# Fitting a nanobody to an acidic patch on a DUF7344 protein

The surface this nanobody covers is a helix that displays glutamates beside small alanines and a glycine. Loops carrying more acidic residues flank it, and a proline and two valines form a hydrophobic patch to one side. It belongs to a DUF7344 domain-containing protein from Natronosalvus.

Target sequence: MSQPNMMDERARSIDLTTSDRHRLLADDRRRLVLDILAGTTTPVDLEELAAGIAAREDGVNTPDEGGADRVATTLHHHHLPKMADMYVLEYDPKTNVIRPSGVSLDDVRPGDIDIE

Starting nanobody: EVQLVESGGGLVQAGGSLGLSCSASGLSVSTNTTGWYRQAPGKQREFVARIFVLGVILYADTVKGRFTISRDNAKNTVYLQMNSLKPEDTAVYYCSSRKNNAPGYWGQGTLVTVSS

All structures and binding effects here are computed predictions, not measurements. Residues are numbered sequentially along each chain, without an antibody numbering scheme.

The starting binder relies mainly on two loops. In CDR2, Arg50 forms a salt bridge with the target's Glu47, while Phe52, Leu54 and Val56 lie against the helix. In CDR3, Arg98 pairs with the target's Asp45 and Glu47. Each trial makes swaps in the template, meaning the best binder so far.

## CDR2 along the helix, CDR3 beside it

The first trial changes Val56 to Ile and Ile57 to Leu, and the predicted consequence for complex formation is no real difference. Ile56 keeps the target's Ala51 and Gly52 but lets go of Glu48, and Leu57 rests on the target's Thr62 just as isoleucine does. These conservative swaps preserve most of the packing, and the starting design remains the template.

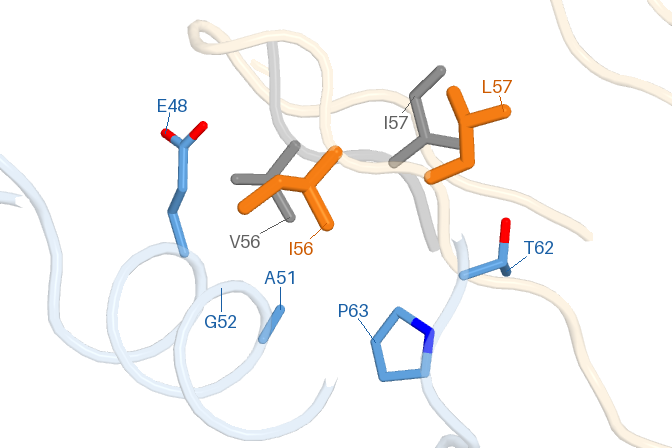
Val56 to Ile and Ile57 to Leu near the target's Ala51, Gly52 and Thr62, with old side chains gray, new ones orange and target residues blue. In every panel, a dashed line is a polar contact in that particular model; the description keeps to bonds found in a majority of the models.

Carrying Arg50 to Asn, Phe52 to His, Ile57 to Asn and Asn100 to Tyr, the binder is expected to attach far less firmly. No reliable pose emerges. Removing both a salt bridge and a hydrophobic ring from the target's Glu47 is a plausible cause, though no single swap can be blamed.

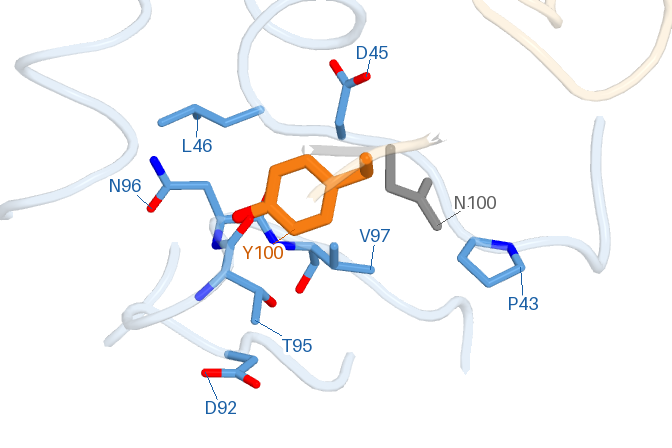
Asn100 to Tyr, laid onto the template's pose near the target's Pro43, Asp45 and Val97.

Next the binder is changed by Tyr59 to Phe and Asn100 to Leu, and what follows is enhanced predicted binding. Phe59 still lies against the target's Thr62. Where Asn100 reaches only the target's Val97, leucine spreads across Pro43, Val44 and Asp45 as well. A nonpolar side chain probably suits this largely hydrophobic patch, although the binder's Asp61 also gains a backbone hydrogen bond to the target's Glu65. Both swaps enter the template.

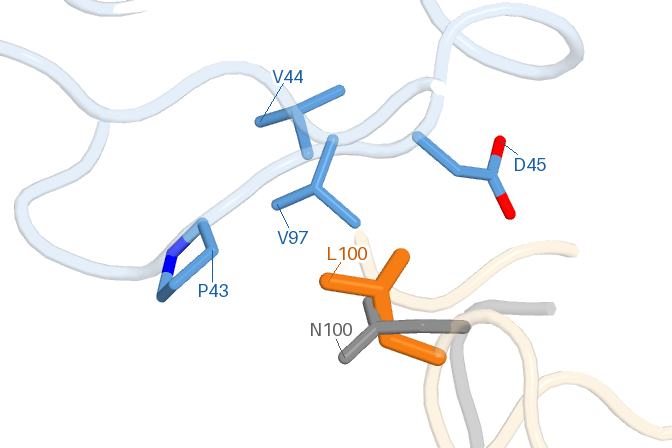
Asn100 to Leu beside the target's Pro43, Val44, Asp45 and Val97.

Summed up briefly, the prediction for Phe52 to Lys, Val53 to Met, Ile57 to Met and Arg98 to Leu is far worse. The complex cannot be modelled with confidence. Leucine cannot reproduce the salt bridges to the target's Asp45 and Glu47, and a new positive charge at binder position 52 apparently does not compensate.

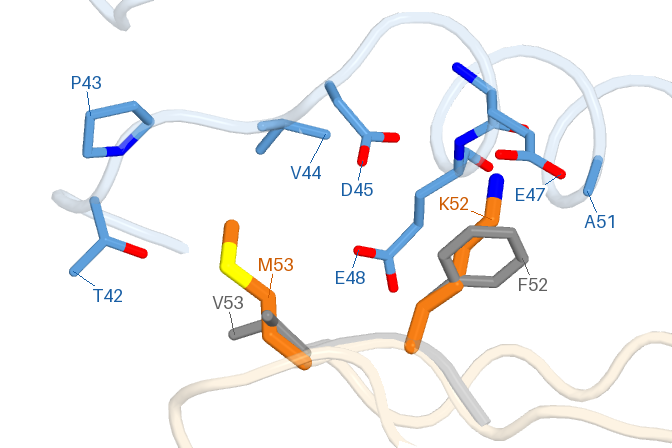
Phe52 to Lys and Val53 to Met, overlaid on the template's pose by the target's Glu47, Glu48 and Ala51.

## The CDR2 turn and the flanking loops

Together, Val53 to Ala, Leu54 to Asn, Ile57 to Leu and Gly104 to Glu strengthen predicted binding. Asn54 gives up leucine's packing on the target's Thr40 and Val44, but adds a hydrogen bond to the backbone of Glu48. The loop seems to resettle: the backbones of binder Gly55 and Leu57 now bond to the target's Asn61, and binder Val56 trades the target's Glu48 and Gly52 for Ala55. The binder's Glu104 makes no lasting contact. All four swaps are carried forward.

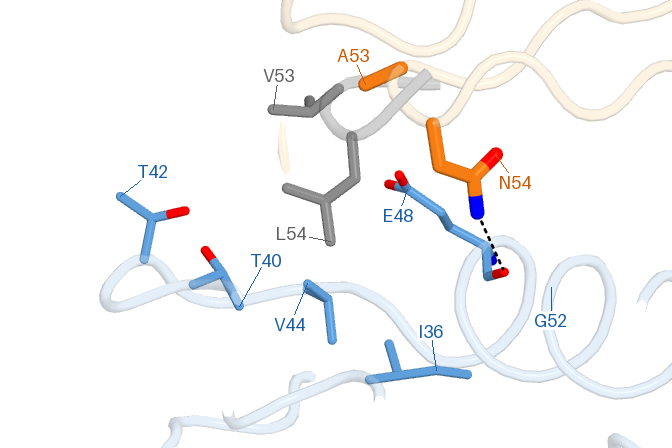
Leu54 to Asn and Val53 to Ala near the target's Thr40, Val44 and Glu48.

Following Leu57 to Asp and Leu100 to Phe, modelled binding is reduced. Asp57 keeps the backbone bond but replaces packing on the target's Thr62 with a hydrogen bond. Phe100 loses the target's Val44 while picking up Asp45 and Val97. The binder's Asp61 also ends up near the target's Asp64, so repulsion may contribute, though the contacts single out no cause.

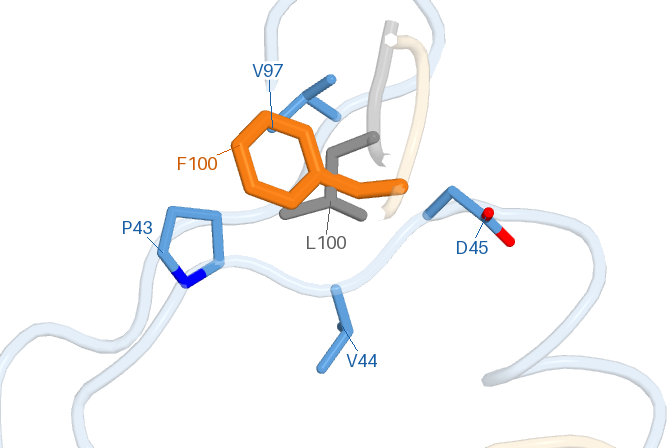
Leu100 to Phe beside the target's Pro43, Val44 and Val97.

Ala53 to Val and Asn54 to Leu restore two starting residues, and the computed consequence is a loss. The hydrogen bond to the backbone of the target's Glu48 disappears, binder Gly55 leaves the target's Asn61, and binder Val56 regains its earlier contacts. Because Leu57 and Glu104 stay in the binder, this comparison shows that Ala53 and Asn54 help as a pair, perhaps by shaping the turn.

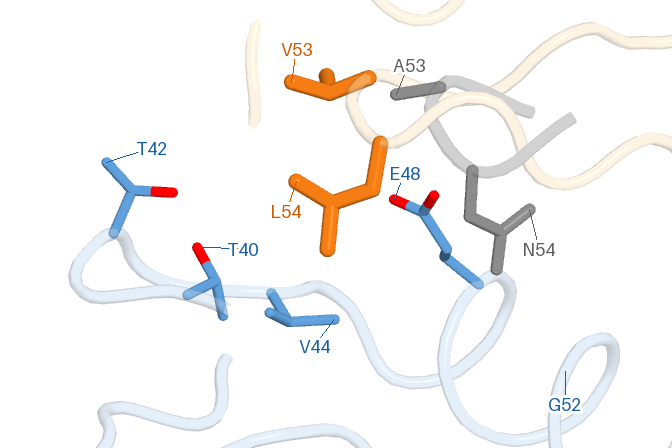
Asn54 to Leu and Ala53 to Val near the target's Thr40, Glu48 and Gly52.

With Asn54 to Ser, Gly55 to Pro, Phe59 to Leu and Arg98 to Lys, the binder is predicted to hold far less firmly. Ser54 still bonds to the target's Glu48, but proline has no backbone amide hydrogen to donate, and position 55 loses its link to the target's Asn61. Lys98 keeps the positive charge yet sustains neither salt bridge, suggesting that arginine's reach and broad, forked tip matter.

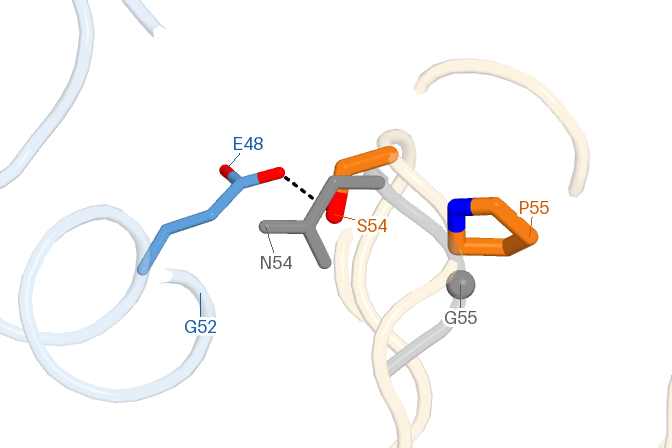
Asn54 to Ser and Gly55 to Pro beside the target's Glu48 and Gly52.

The binder next takes Leu57 to Ser and Leu100 to Val, with essentially no net effect on predicted binding. Ser57 stops packing against the target's Thr62 but retains the backbone bond to Asn61. Val100 covers the target's Pro43 and Val44 and adds Asp45 and Val97. Either both swaps are tolerated or their effects cancel, and the template stays as it is.

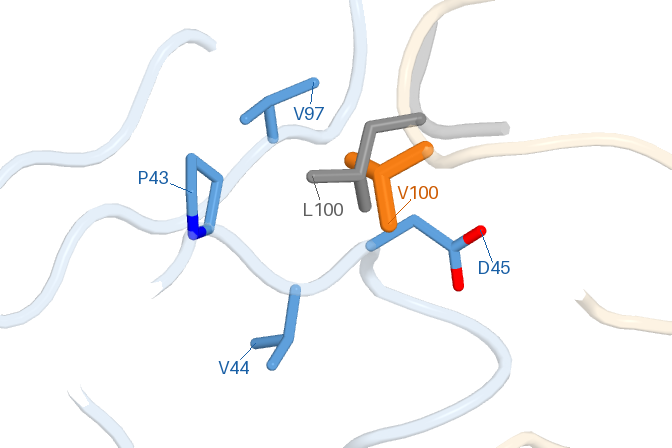
Leu100 to Val beside the target's Pro43, Val44, Asp45 and Val97.

## The rim and the acidic pair

For Thr33 to Asn, Asn54 to His, Val56 to Phe and Asn101 to Trp, the computed verdict is far worse. There is no trustworthy pose to inspect. In the template, Val56 fits against the target's Ala51, Ala55 and Pro63, and binder Asn101 against the target's Thr95, so large rings may crowd both sites.

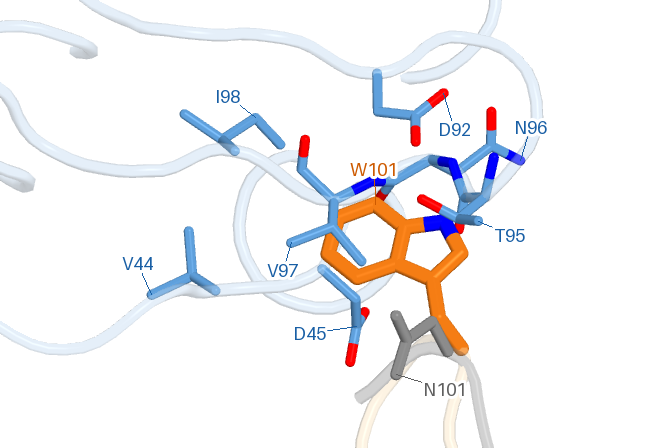
Asn101 to Trp, placed on the template's pose near the target's Thr95, Asn96 and Val97.

Swapping Ala53 to Tyr and Phe59 to Gln greatly weakens modelled binding. Both old residues only graze the target, whereas Tyr53 hydrogen-bonds to the target's Thr42 and Pro43, and Gln59 bonds along the target's backbone at Thr62, Pro63 and Glu65. Meanwhile, binder Asn54 and Gly55 lose their backbone bonds to the target's Glu48 and Asn61. The new contacts seem to come at the price of unseating the turn.

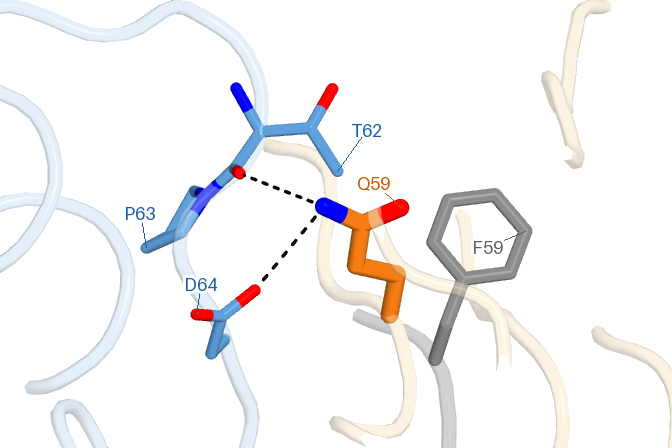
Phe59 to Gln alongside the target's Thr62, Pro63 and Asp64.

After Arg98 to Asn and Asn101 to Leu, predicted binding is reduced. Leu101 adds the target's Val97 to its contact with Thr95, but the short, neutral Asn98 engages neither of the target's acids Asp45 and Glu47. Extra hydrophobic packing apparently cannot repay the lost salt bridges.

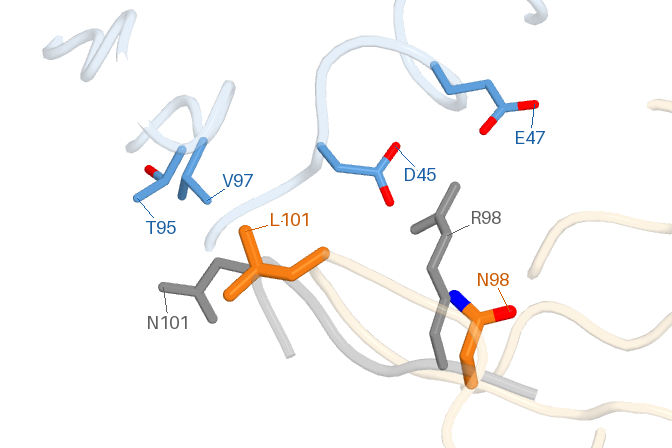
Asn101 to Leu and Arg98 to Asn with the target's Asp45, Glu47, Thr95 and Val97.

Another trial combines Phe52 to Tyr, Arg98 to Tyr, Leu100 to Met and Asn101 to His, and the expected result for complex formation is a loss. Tyr52 preserves phenylalanine's contacts, while Met100 and His101 leave the target's Val44 and Thr95, respectively, for Val97. Tyr98 offers a hydrogen bond to the target's Glu47 in place of the salt bridges, which again points to arginine's removal as a likely cost.

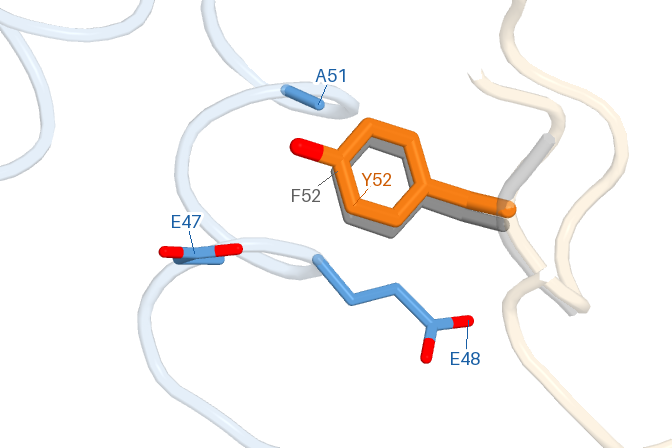
Phe52 to Tyr against the target's Glu47, Glu48 and Ala51.

## The helix face and its adjoining loop

Carrying Gly55 to Glu and Lys99 to His, the binder is predicted to attach more firmly. Glu55 makes the same backbone bond to the target's Asn61 as glycine, and neither residue at binder position 99 has a steady partner. The contacts do not explain this gain. Both swaps join the template.

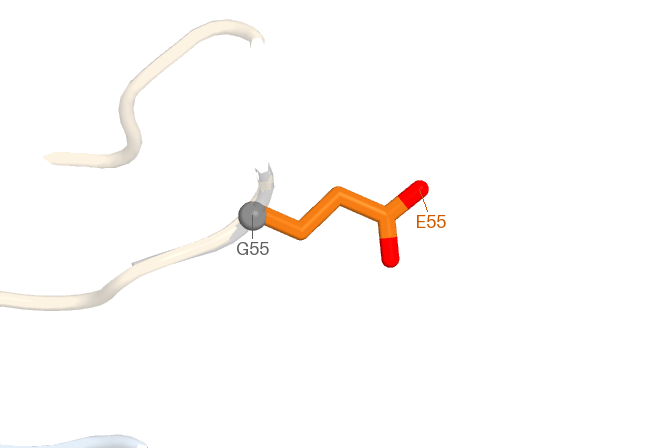
Gly55 to Glu, with no target residue close enough to be drawn.

The binder is then changed by Thr33 to Val, Phe52 to Ile, Leu58 to Pro and Asn101 to Ala, and severe impairment of predicted binding follows. No dependable pose is found. The swaps remove the ring lying on the target's helix and the leucine touching its Pro63, and proline may also distort the binder's backbone.

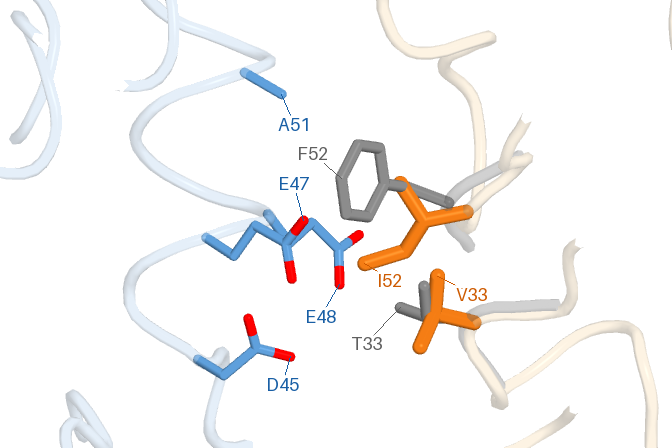
Phe52 to Ile and Thr33 to Val, laid onto the template's pose near the target's Asp45, Glu47 and Glu48.

In short, Val56 to Pro with Leu57 to Ile is computed to be far worse. This variant also lacks a convincing pose. Isoleucine at position 57 is compatible with the starting complex, so suspicion falls on proline, which would constrain the backbone between the two residues that bond to the target's Asn61.

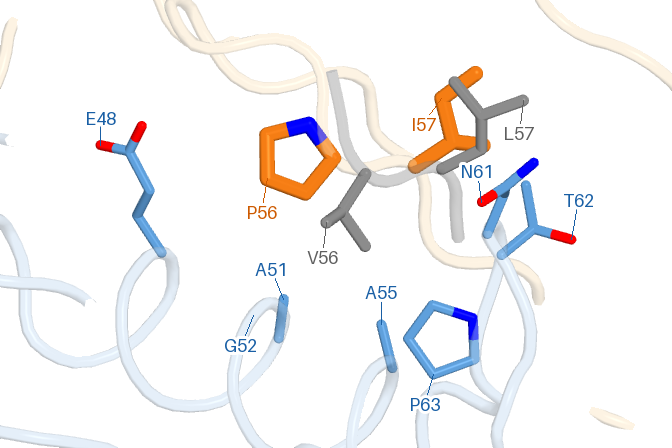
Val56 to Pro and Leu57 to Ile, overlaid on the template's pose by the target's Ala55, Asn61 and Thr62.

Combining Ala53 to Val, Asn54 to Leu, Val56 to Thr and Leu100 to Gly sharply weakens predicted binding. Thr56 hydrogen-bonds to the target's Glu48 and abandons Ala55 and Pro63, while binder Glu55 and Leu57 both release the target's Asn61. Gly100 has no side chain to cover the target's Pro43 and Val44, so both binding loops probably suffer.

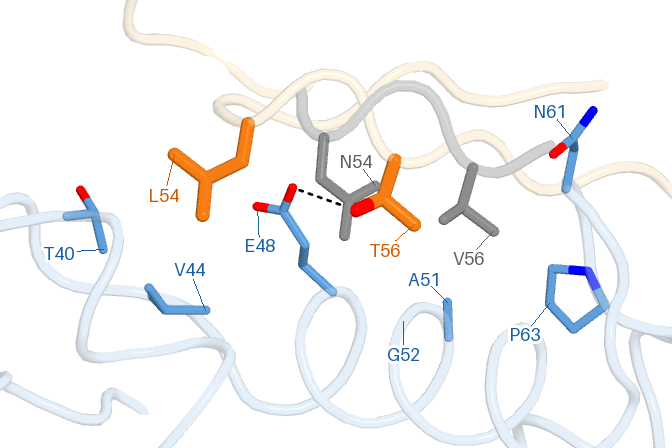
Val56 to Thr and Asn54 to Leu near the target's Glu48, Ala51 and Asn61.

Following Phe52 to Trp and Glu55 to Tyr, expected binding is greatly reduced. Without a reliable pose, the cause is uncertain. Tryptophan may be too large for phenylalanine's place on the helix, or tyrosine may disturb the turn.

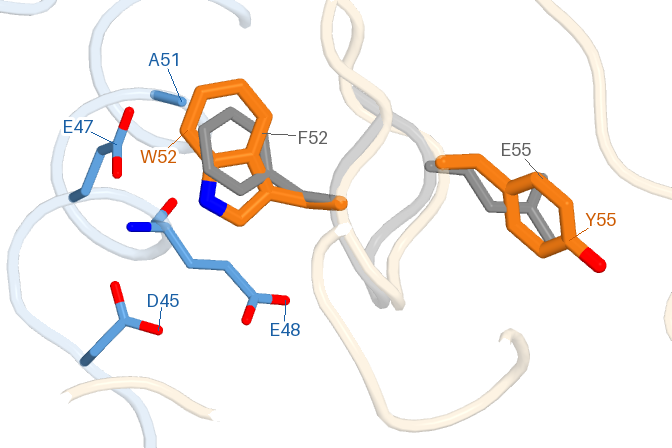
Phe52 to Trp and Glu55 to Tyr, placed on the template's pose near the target's Glu47, Glu48 and Ala51.

## The whole interface

The best design overall is the template that gained Glu55 and His99, and its predicted binding is far better than that of the starting nanobody. It carries Val53 to Ala, Leu54 to Asn, Gly55 to Glu, Ile57 to Leu, Tyr59 to Phe, Lys99 to His, Asn100 to Leu and Gly104 to Glu.

Final sequence: EVQLVESGGGLVQAGGSLGLSCSASGLSVSTNTTGWYRQAPGKQREFVARIFANEVLLFADTVKGRFTISRDNAKNTVYLQMNSLKPEDTAVYYCSSRHLNAPEYWGQGTLVTVSS

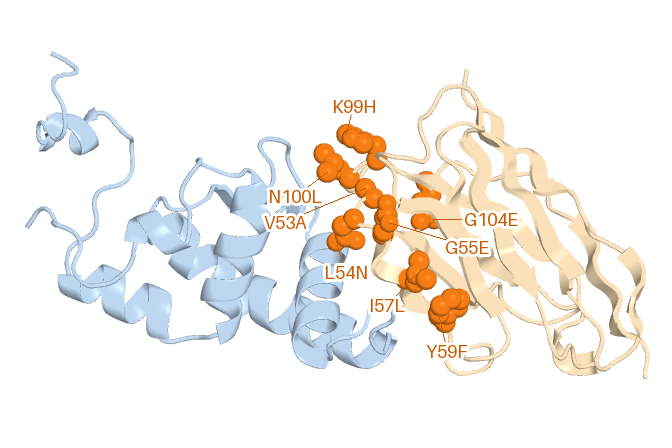
The final complex, with the target pale blue, the binder pale orange and side chains that differ from the start as orange spheres.

The predictions favor arginines at binder positions 50 and 98, facing the target's Glu47 and, for Arg98, also its Asp45. They favor phenylalanine at 52, lying on the helix. Every variant that replaces one of these residues fares worse, although always in company with other swaps.

In the CDR2 turn, they favor small Ala53 paired with polar Asn54, which bonds to the target's Glu48. A compact valine suits binder position 56, and the backbones of 55 and 57 should stay within reach of the target's Asn61. At binder position 100, the preference is for an aliphatic side chain, leucine or possibly valine, over the target's Pro43 and Val44.

The combinations to avoid are those that put proline into CDR2, crowd its turn with large rings or strip away the salt bridges. On this surface, the predictions favor keeping the turn seated over adding hydrogen bonds at the rim.